# Mutating a minibinder against an isocitrate lyase/phosphoenolpyruvate mutase family protein

The target was an isocitrate lyase/phosphoenolpyruvate mutase family protein from the Terrabacteria group.

Target sequence: MSSTLQRDRAAYFRELHHAGPVLVLPNVWDAAGARICAQAGFRAIATTSSGVSATLGYGDGEQITRDMLIEAVERITRVVDCPVTADIEAGFGDSIEDVLQTVQAVIATGAVGINIEDSKREKGAGRHLASGRADQKAARAGDFA

Starting binder: MSLWLPVSAEVKDDKLTATFVRDGKEKRVTKKVKNYKEEKAYNIPVDGSLYVFQGRTIQIVFN

All structures and effects on binding described here are a model's predictions, presumably reasonable but never measured.

## Step 1: L50F/I60L

The L50F/I60L variant was predicted to bind more loosely than the starting design. On strand 5, F50 lay against target R14, H17 and H18, as the leucine had. On strand 6, L60 kept the packing and backbone hydrogen bond with target I114. The binder shifted, however: its V61 reached target A10, while its G48 lost a backbone hydrogen bond to target R14. Either change in shape could have been responsible, and neither was kept.

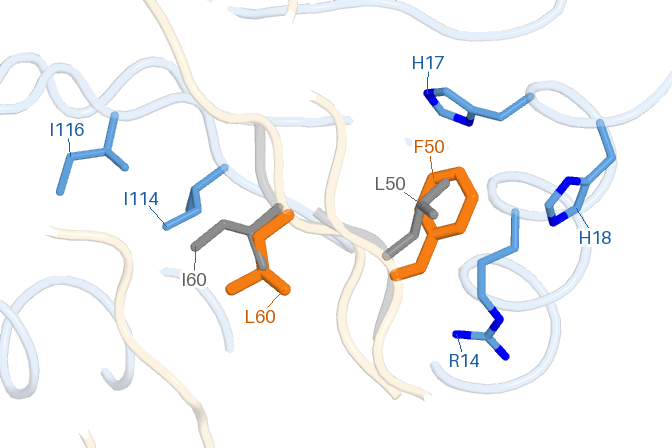
L50F/I60L, with old side chains in gray, new ones in orange, and target R14, H17, H18, I114 and I116 in blue. These views use one predicted model apiece and draw its polar contacts as dashes; the text follows the consensus of the predictions, so the two can differ.

## Step 2: S8H

Predicted binding strength for the S8H variant was higher than for the starting design. The serine, on strand 1, had no consistent partner, and the histidine only grazed target R133, while binder M1 lost its packing with target V103 and Q104. These contacts did not explain the gain. S8H became the running best.

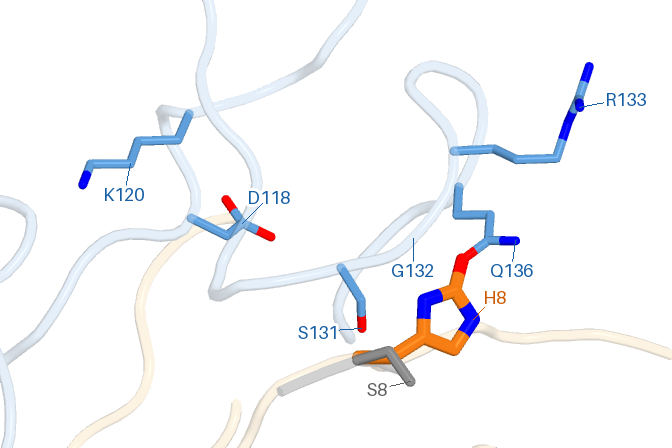
S8H near target S131, G132, R133 and Q136.

## Step 3: K40D

When K40D was introduced into the running best, modelled binding held about steady. The loop lysine had packed against target D143 and shared a backbone hydrogen bond with target R140. In a shifted pose, the aspartate made equivalent contacts with target A134 and R133, so one arrangement apparently substituted for the other. K40 was retained.

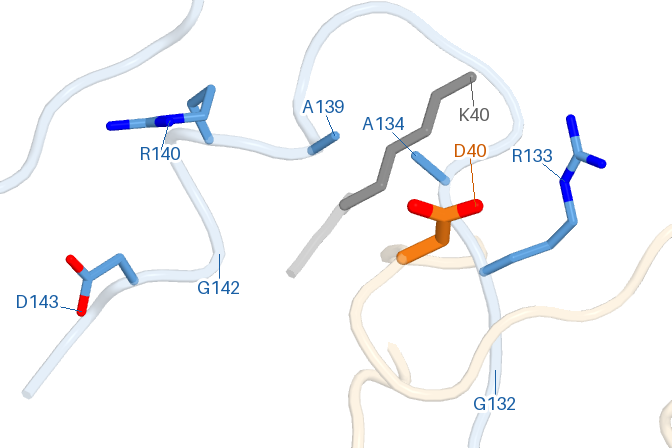
K40D with target R133, A134, R140 and D143.

## Step 4: F62N

The F62N mutation sharply decreased the binder's predicted affinity. Near the C-terminus, F62 had nestled among target V103, V106, I107 and A111 through I114, with its backbone hydrogen-bonded to target R14 and V112. Asparagine kept only the V112 bond, probably being too small and polar for this hydrophobic pocket. As the pose moved, binder M1 regained target Q104, but binder R56 lost its salt bridge to target D118 and binder I60 its packing on target I114. The mutation was dropped.

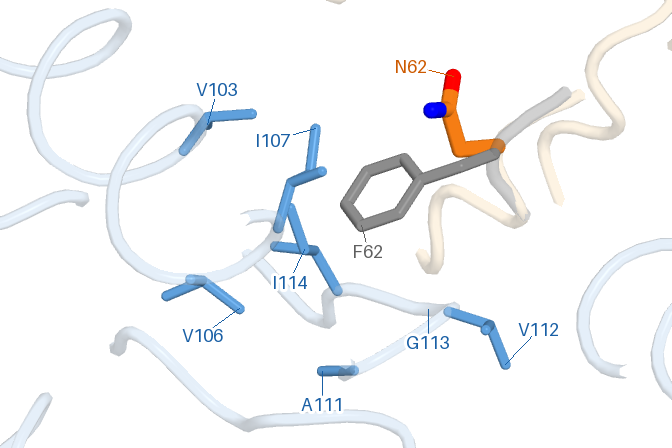
F62N among target V103, V106, I107, V112 and I114.

## Step 5: G55L

In the model, G55L rendered the binder far less sticky toward the target. The loop glycine had shared a backbone hydrogen bond with target A139, whereas leucine found no lasting contact and the pose changed. Glycine allows backbone angles and close approaches that leucine does not, which may be what this loop needed. G55 stayed.

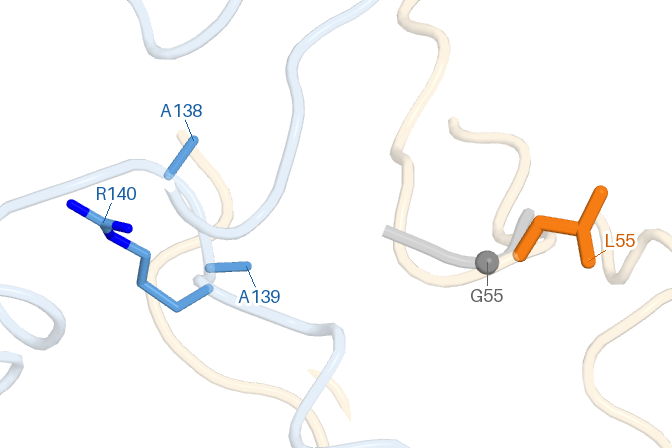
G55L beside target A138, A139 and R140.

## Step 6: V7N

V7N made predicted binding weaker. The valine on strand 1 had only brushed target I96 and S131; asparagine lost even that, and the binder shifted. With so little contact at stake, the cost may have come partly from asparagine's lower preference for a β-strand. The valine was kept.

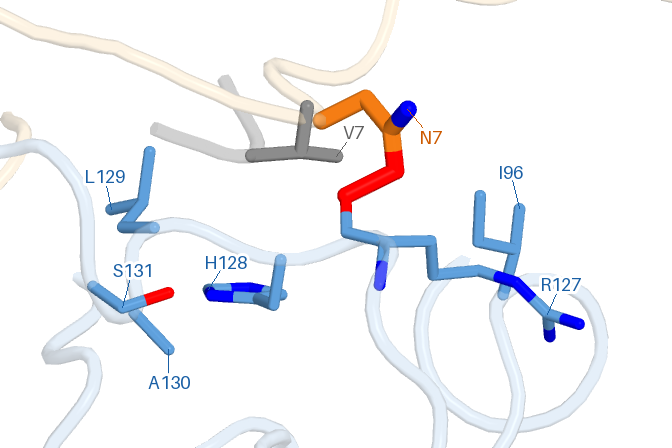
V7N near target I96 and R127 through S131.

## Step 7: F62L

The F62L variant was expected to bind far more loosely than the running best. Leucine left the pocket and settled against target Q6, R7 and A10 in a different pose. Binder R56 again lost its salt bridge to target D118, and binder I60 its packing on target I114. Hydrophobicity alone was apparently no substitute for the broad, flat ring, and F62L was discarded.

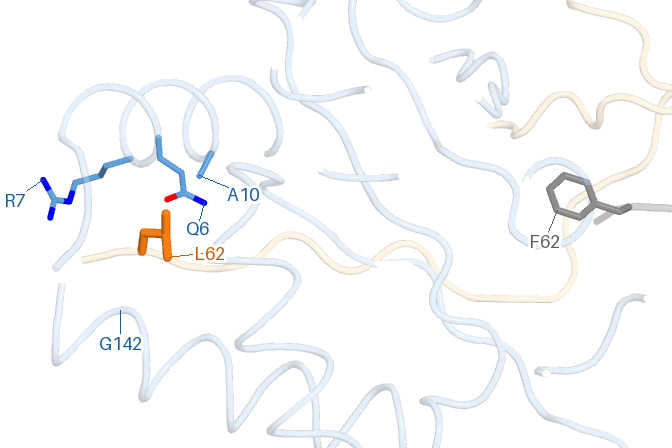
F62L near target Q6, R7 and A10, with the old binder laid onto the new pose.

## Step 8: F62E

Computed binding strength for the F62E variant was far lower than for the running best. The binder could not be placed reliably, leaving no new contacts to interpret. Burying a carboxylate among the aliphatic side chains that had surrounded the ring would presumably be costly. The running best was unchanged.

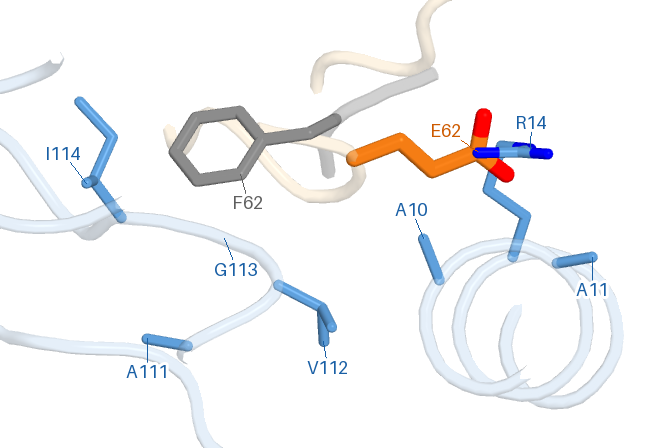
F62E laid onto the earlier design's pose, near target R14 and A111 through I114.

## Step 9: L5Y

With L5Y in the running best, predicted binding stayed about level. The strand 1 leucine had rested on target I96 and V99. In a shifted pose, tyrosine kept those, added target L100, F144 and A145, and hydrogen-bonded to the F144 backbone. There seemed to be room for a ring, but the extra contacts brought no clear benefit, and L5Y was not carried forward.

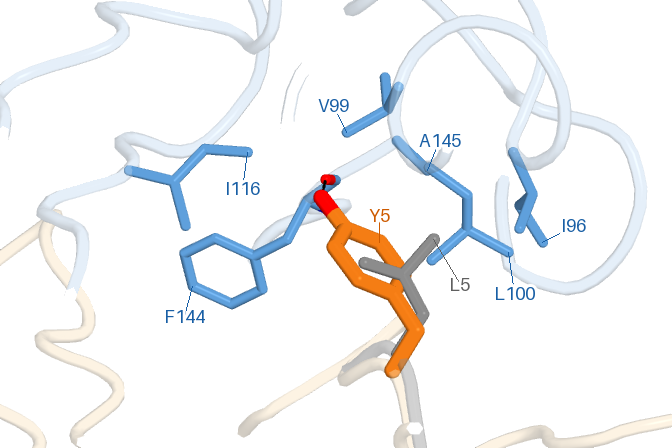
L5Y with target I96, V99, L100, F144 and A145.

## Step 10: F62Y

The F62Y mutation greatly reduced the binder's expected affinity. Although tyrosine adds only a hydroxyl, no trustworthy pose emerged. The pocket around target V103, V106 and I107 may have offered that group neither room nor a hydrogen-bonding partner. Together with the asparagine, leucine and glutamate results, this suggested a site selective for both shape and nonpolar character. F62 remained.

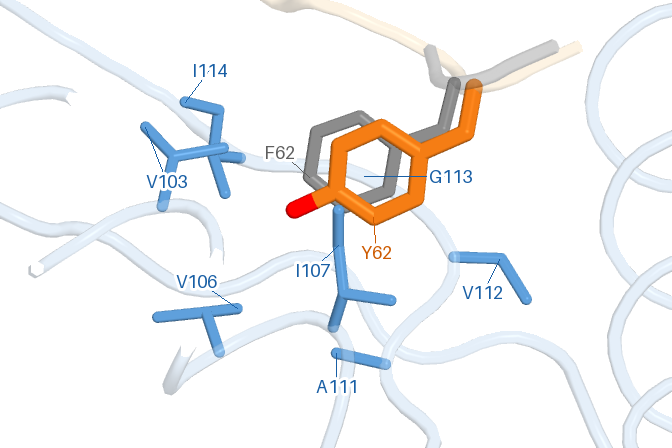
F62Y with target V103, V106, I107 and I114.

## Step 11: K12E/I58V

K12E/I58V rendered the modelled binder stickier toward the target. On strand 1, K12 had lacked a stable contact, and E12 just reached target A138. On strand 6, V58 kept the isoleucine's backbone hydrogen bond with target I116 and gained packing against target F144.

The pose shifted, and strand 1 made new contacts with the target's C-terminal tail: binder L5 packed against A145, binder V7 paired with the backbone of F144, and binder H8 hydrogen-bonded to D143. The smaller valine may have made room for the tail, but neither mutation was tested alone. Both joined S8H in the running best.

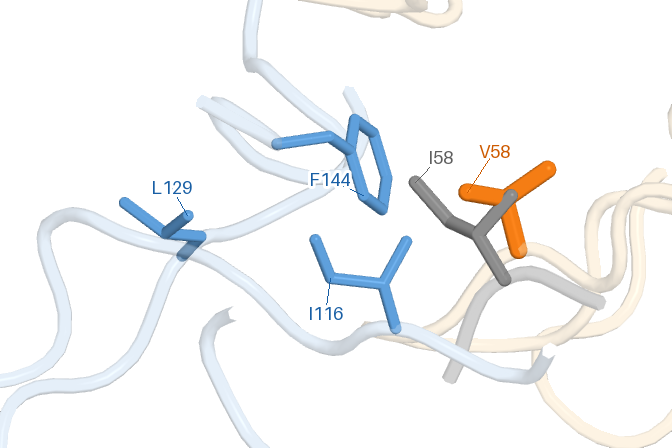
I58V with target I116, L129 and F144.

## Step 12: E10F/L50V

The E10F/L50V variant was predicted to be a much looser binder than the running best. E10 had packed against target A138, whereas F10 only skimmed A138 and A141. V50 still met target R14 but, being shorter than leucine, seemed unable to reach H17 and H18.

Binder V7 took over from L5 against target I96, binder V11 lost its backbone pairing with target A139, and binder V52 came off target H17. Uncovering the histidines was a plausible cost, though E10F could also have contributed. Neither mutation was kept.

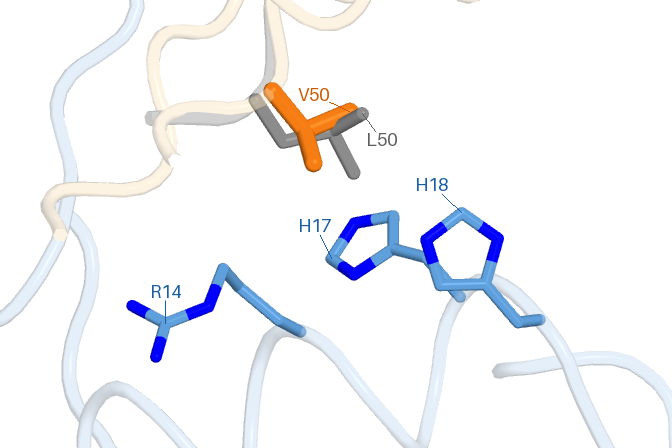
L50V facing target R14, H17 and H18.

## Step 13: T19I

Modelled binding strength for the T19I variant was lower than for the running best. Neither residue at this strand 2 position held a contact with the target, yet binder L5, V11 and V52 lost the same contacts as in the previous step. The effect was presumably indirect, perhaps passed through the binder's own sheet. T19 was retained.

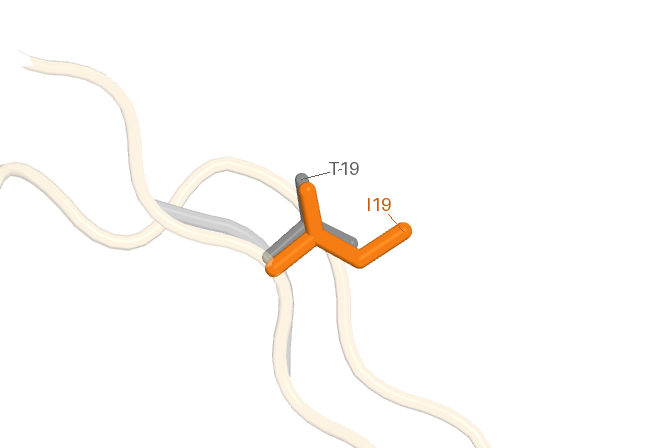
T19I, with no target residue close enough to be drawn.

## Step 14: N43L

When N43L was introduced, computed binding barely moved. The asparagine on strand 4 had leaned on target H18, and leucine covered H17 as well. The position appeared to accept either a polar or a nonpolar side chain of this size, and the mutation was not adopted.

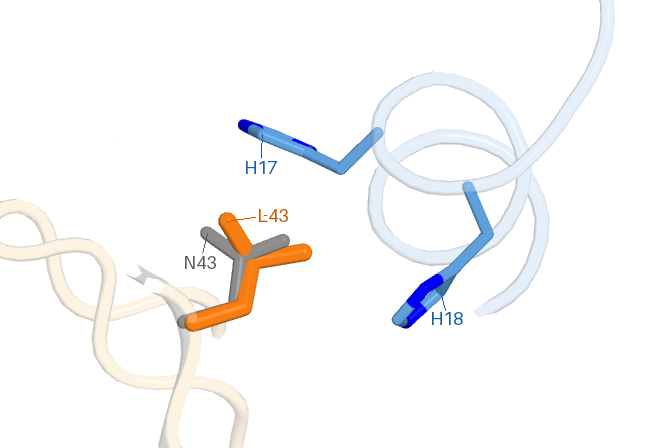
N43L beside target H17 and H18.

## Step 15: E12I/S49D

The E12I/S49D pair lowered the binder's predicted affinity. I12 packed more fully against target A138 than the glutamate had, while position 49, on strand 5, had no regular partner before or after. Binder N63 gained a hydrogen bond to target R14, and binder F62 lost touch with target A111. That disturbance at the pocket may have mattered, but the contacts did not single out either mutation. Both were dropped.

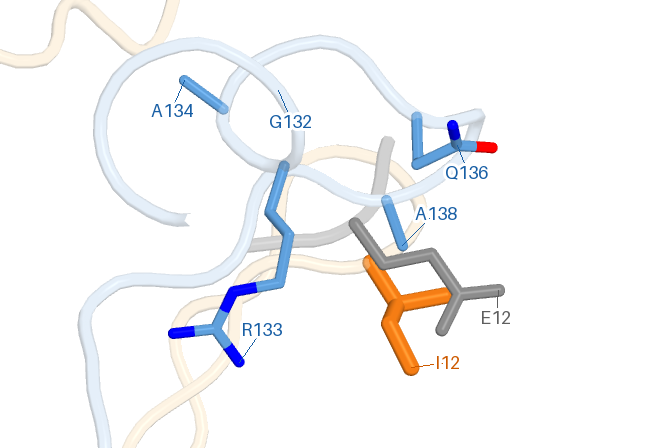
E12I near target R133, A134, Q136 and A138.

## Step 16: V33I

V33I left the binder about as sticky as before in the prediction. Neither valine nor isoleucine in this loop engaged the target, so an extra methylene plausibly had little to affect. The running best kept V33.

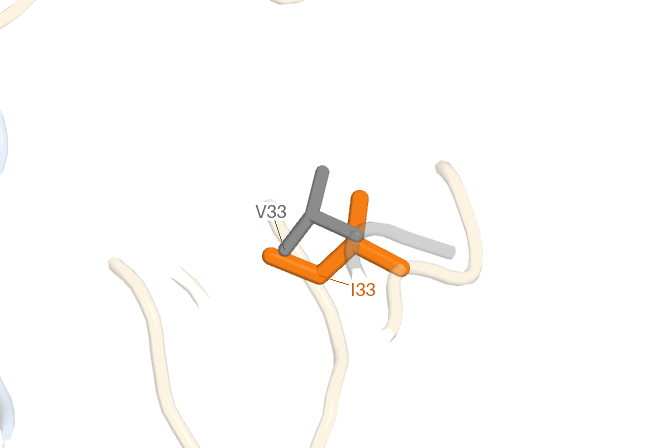
V33I, with no target residue near enough to show.

## Step 17: G48Y

G48Y made predicted binding much weaker. The backbone of this loop glycine had hydrogen-bonded to target R14, and with tyrosine the model found no dependable placement for the binder. A bulky ring may have crowded the site, or the loop may have relied on glycine's backbone freedom. G48 stayed.

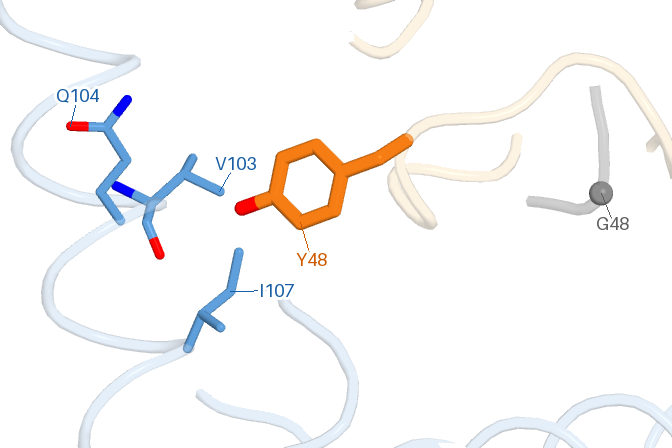
G48Y laid onto the earlier design's pose, with target V103, Q104 and I107.

## Step 18: H8Y/E12L

The H8Y/E12L variant was expected to bind less tightly than the running best. Y8 traded the histidine's hydrogen bond to target D143 for packing against target L129 and A141. L12 lost the glutamate's light touch on target A138, and binder V52 parted from target H17. The new packing may not have repaid the lost hydrogen bond, although the mutations' effects could not be separated. Neither was kept.

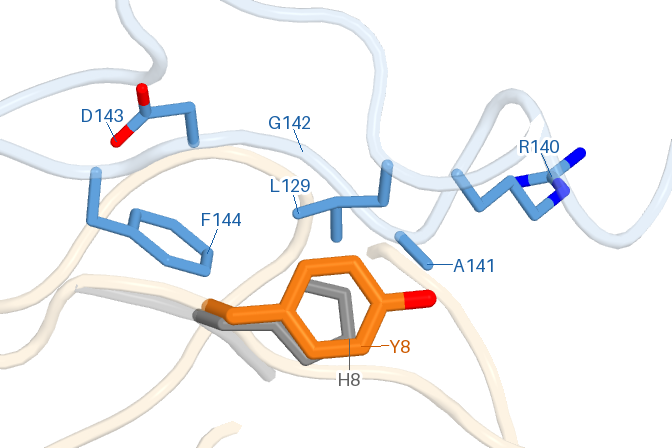
H8Y with target L129, A141 and D143.

## The final design: S8H/K12E/I58V

The best design overall carried S8H/K12E/I58V. It was predicted to bind far better than the starting design, with a confidently modelled interface.

Final binder: MSLWLPVHAEVEDDKLTATFVRDGKEKRVTKKVKNYKEEKAYNIPVDGSLYVFQGRTVQIVFN

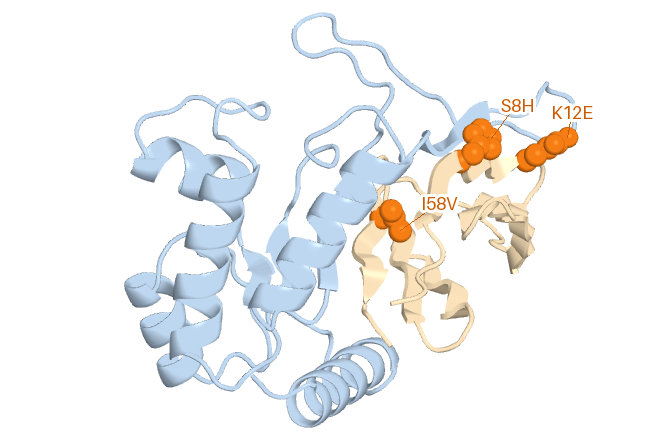
The whole final complex, with the target in pale blue, the binder in pale orange and the S8H/K12E/I58V side chains as orange spheres.

## What this target wants from a binder

The predictions favored backbone pairing along two stretches of the binder. R56, V58, I60 and F62 paired with target D118, I116, I114 and V112, while binder V7, A9 and V11 followed the target's tail between A139 and F144. Polar side chains supported this: binder R56 formed a salt bridge with target D118, and binder Q59 hydrogen-bonded to target H17 and N115.

The clearest preference was for phenylalanine at binder position 62, in the pocket lined by target V103, V106, I107 and I114. The predictions also favored histidine at 8, valine at 7, and glutamate at 12 together with valine at 58. Leucine at 50 covered target R14, H17 and H18, and either leucine or tyrosine at 5 suited target I96 and V99.

They argued against replacing binder F62, even with close relatives, against bulky residues at G48 and G55, and against isoleucine at 19, although it lay outside the interface. Designs with a resized residue at 50 or a hydrophobic one at 12 also fared worse, though always alongside a second mutation. Extra packing alone, as at binder positions 5 and 43, did not improve predicted binding.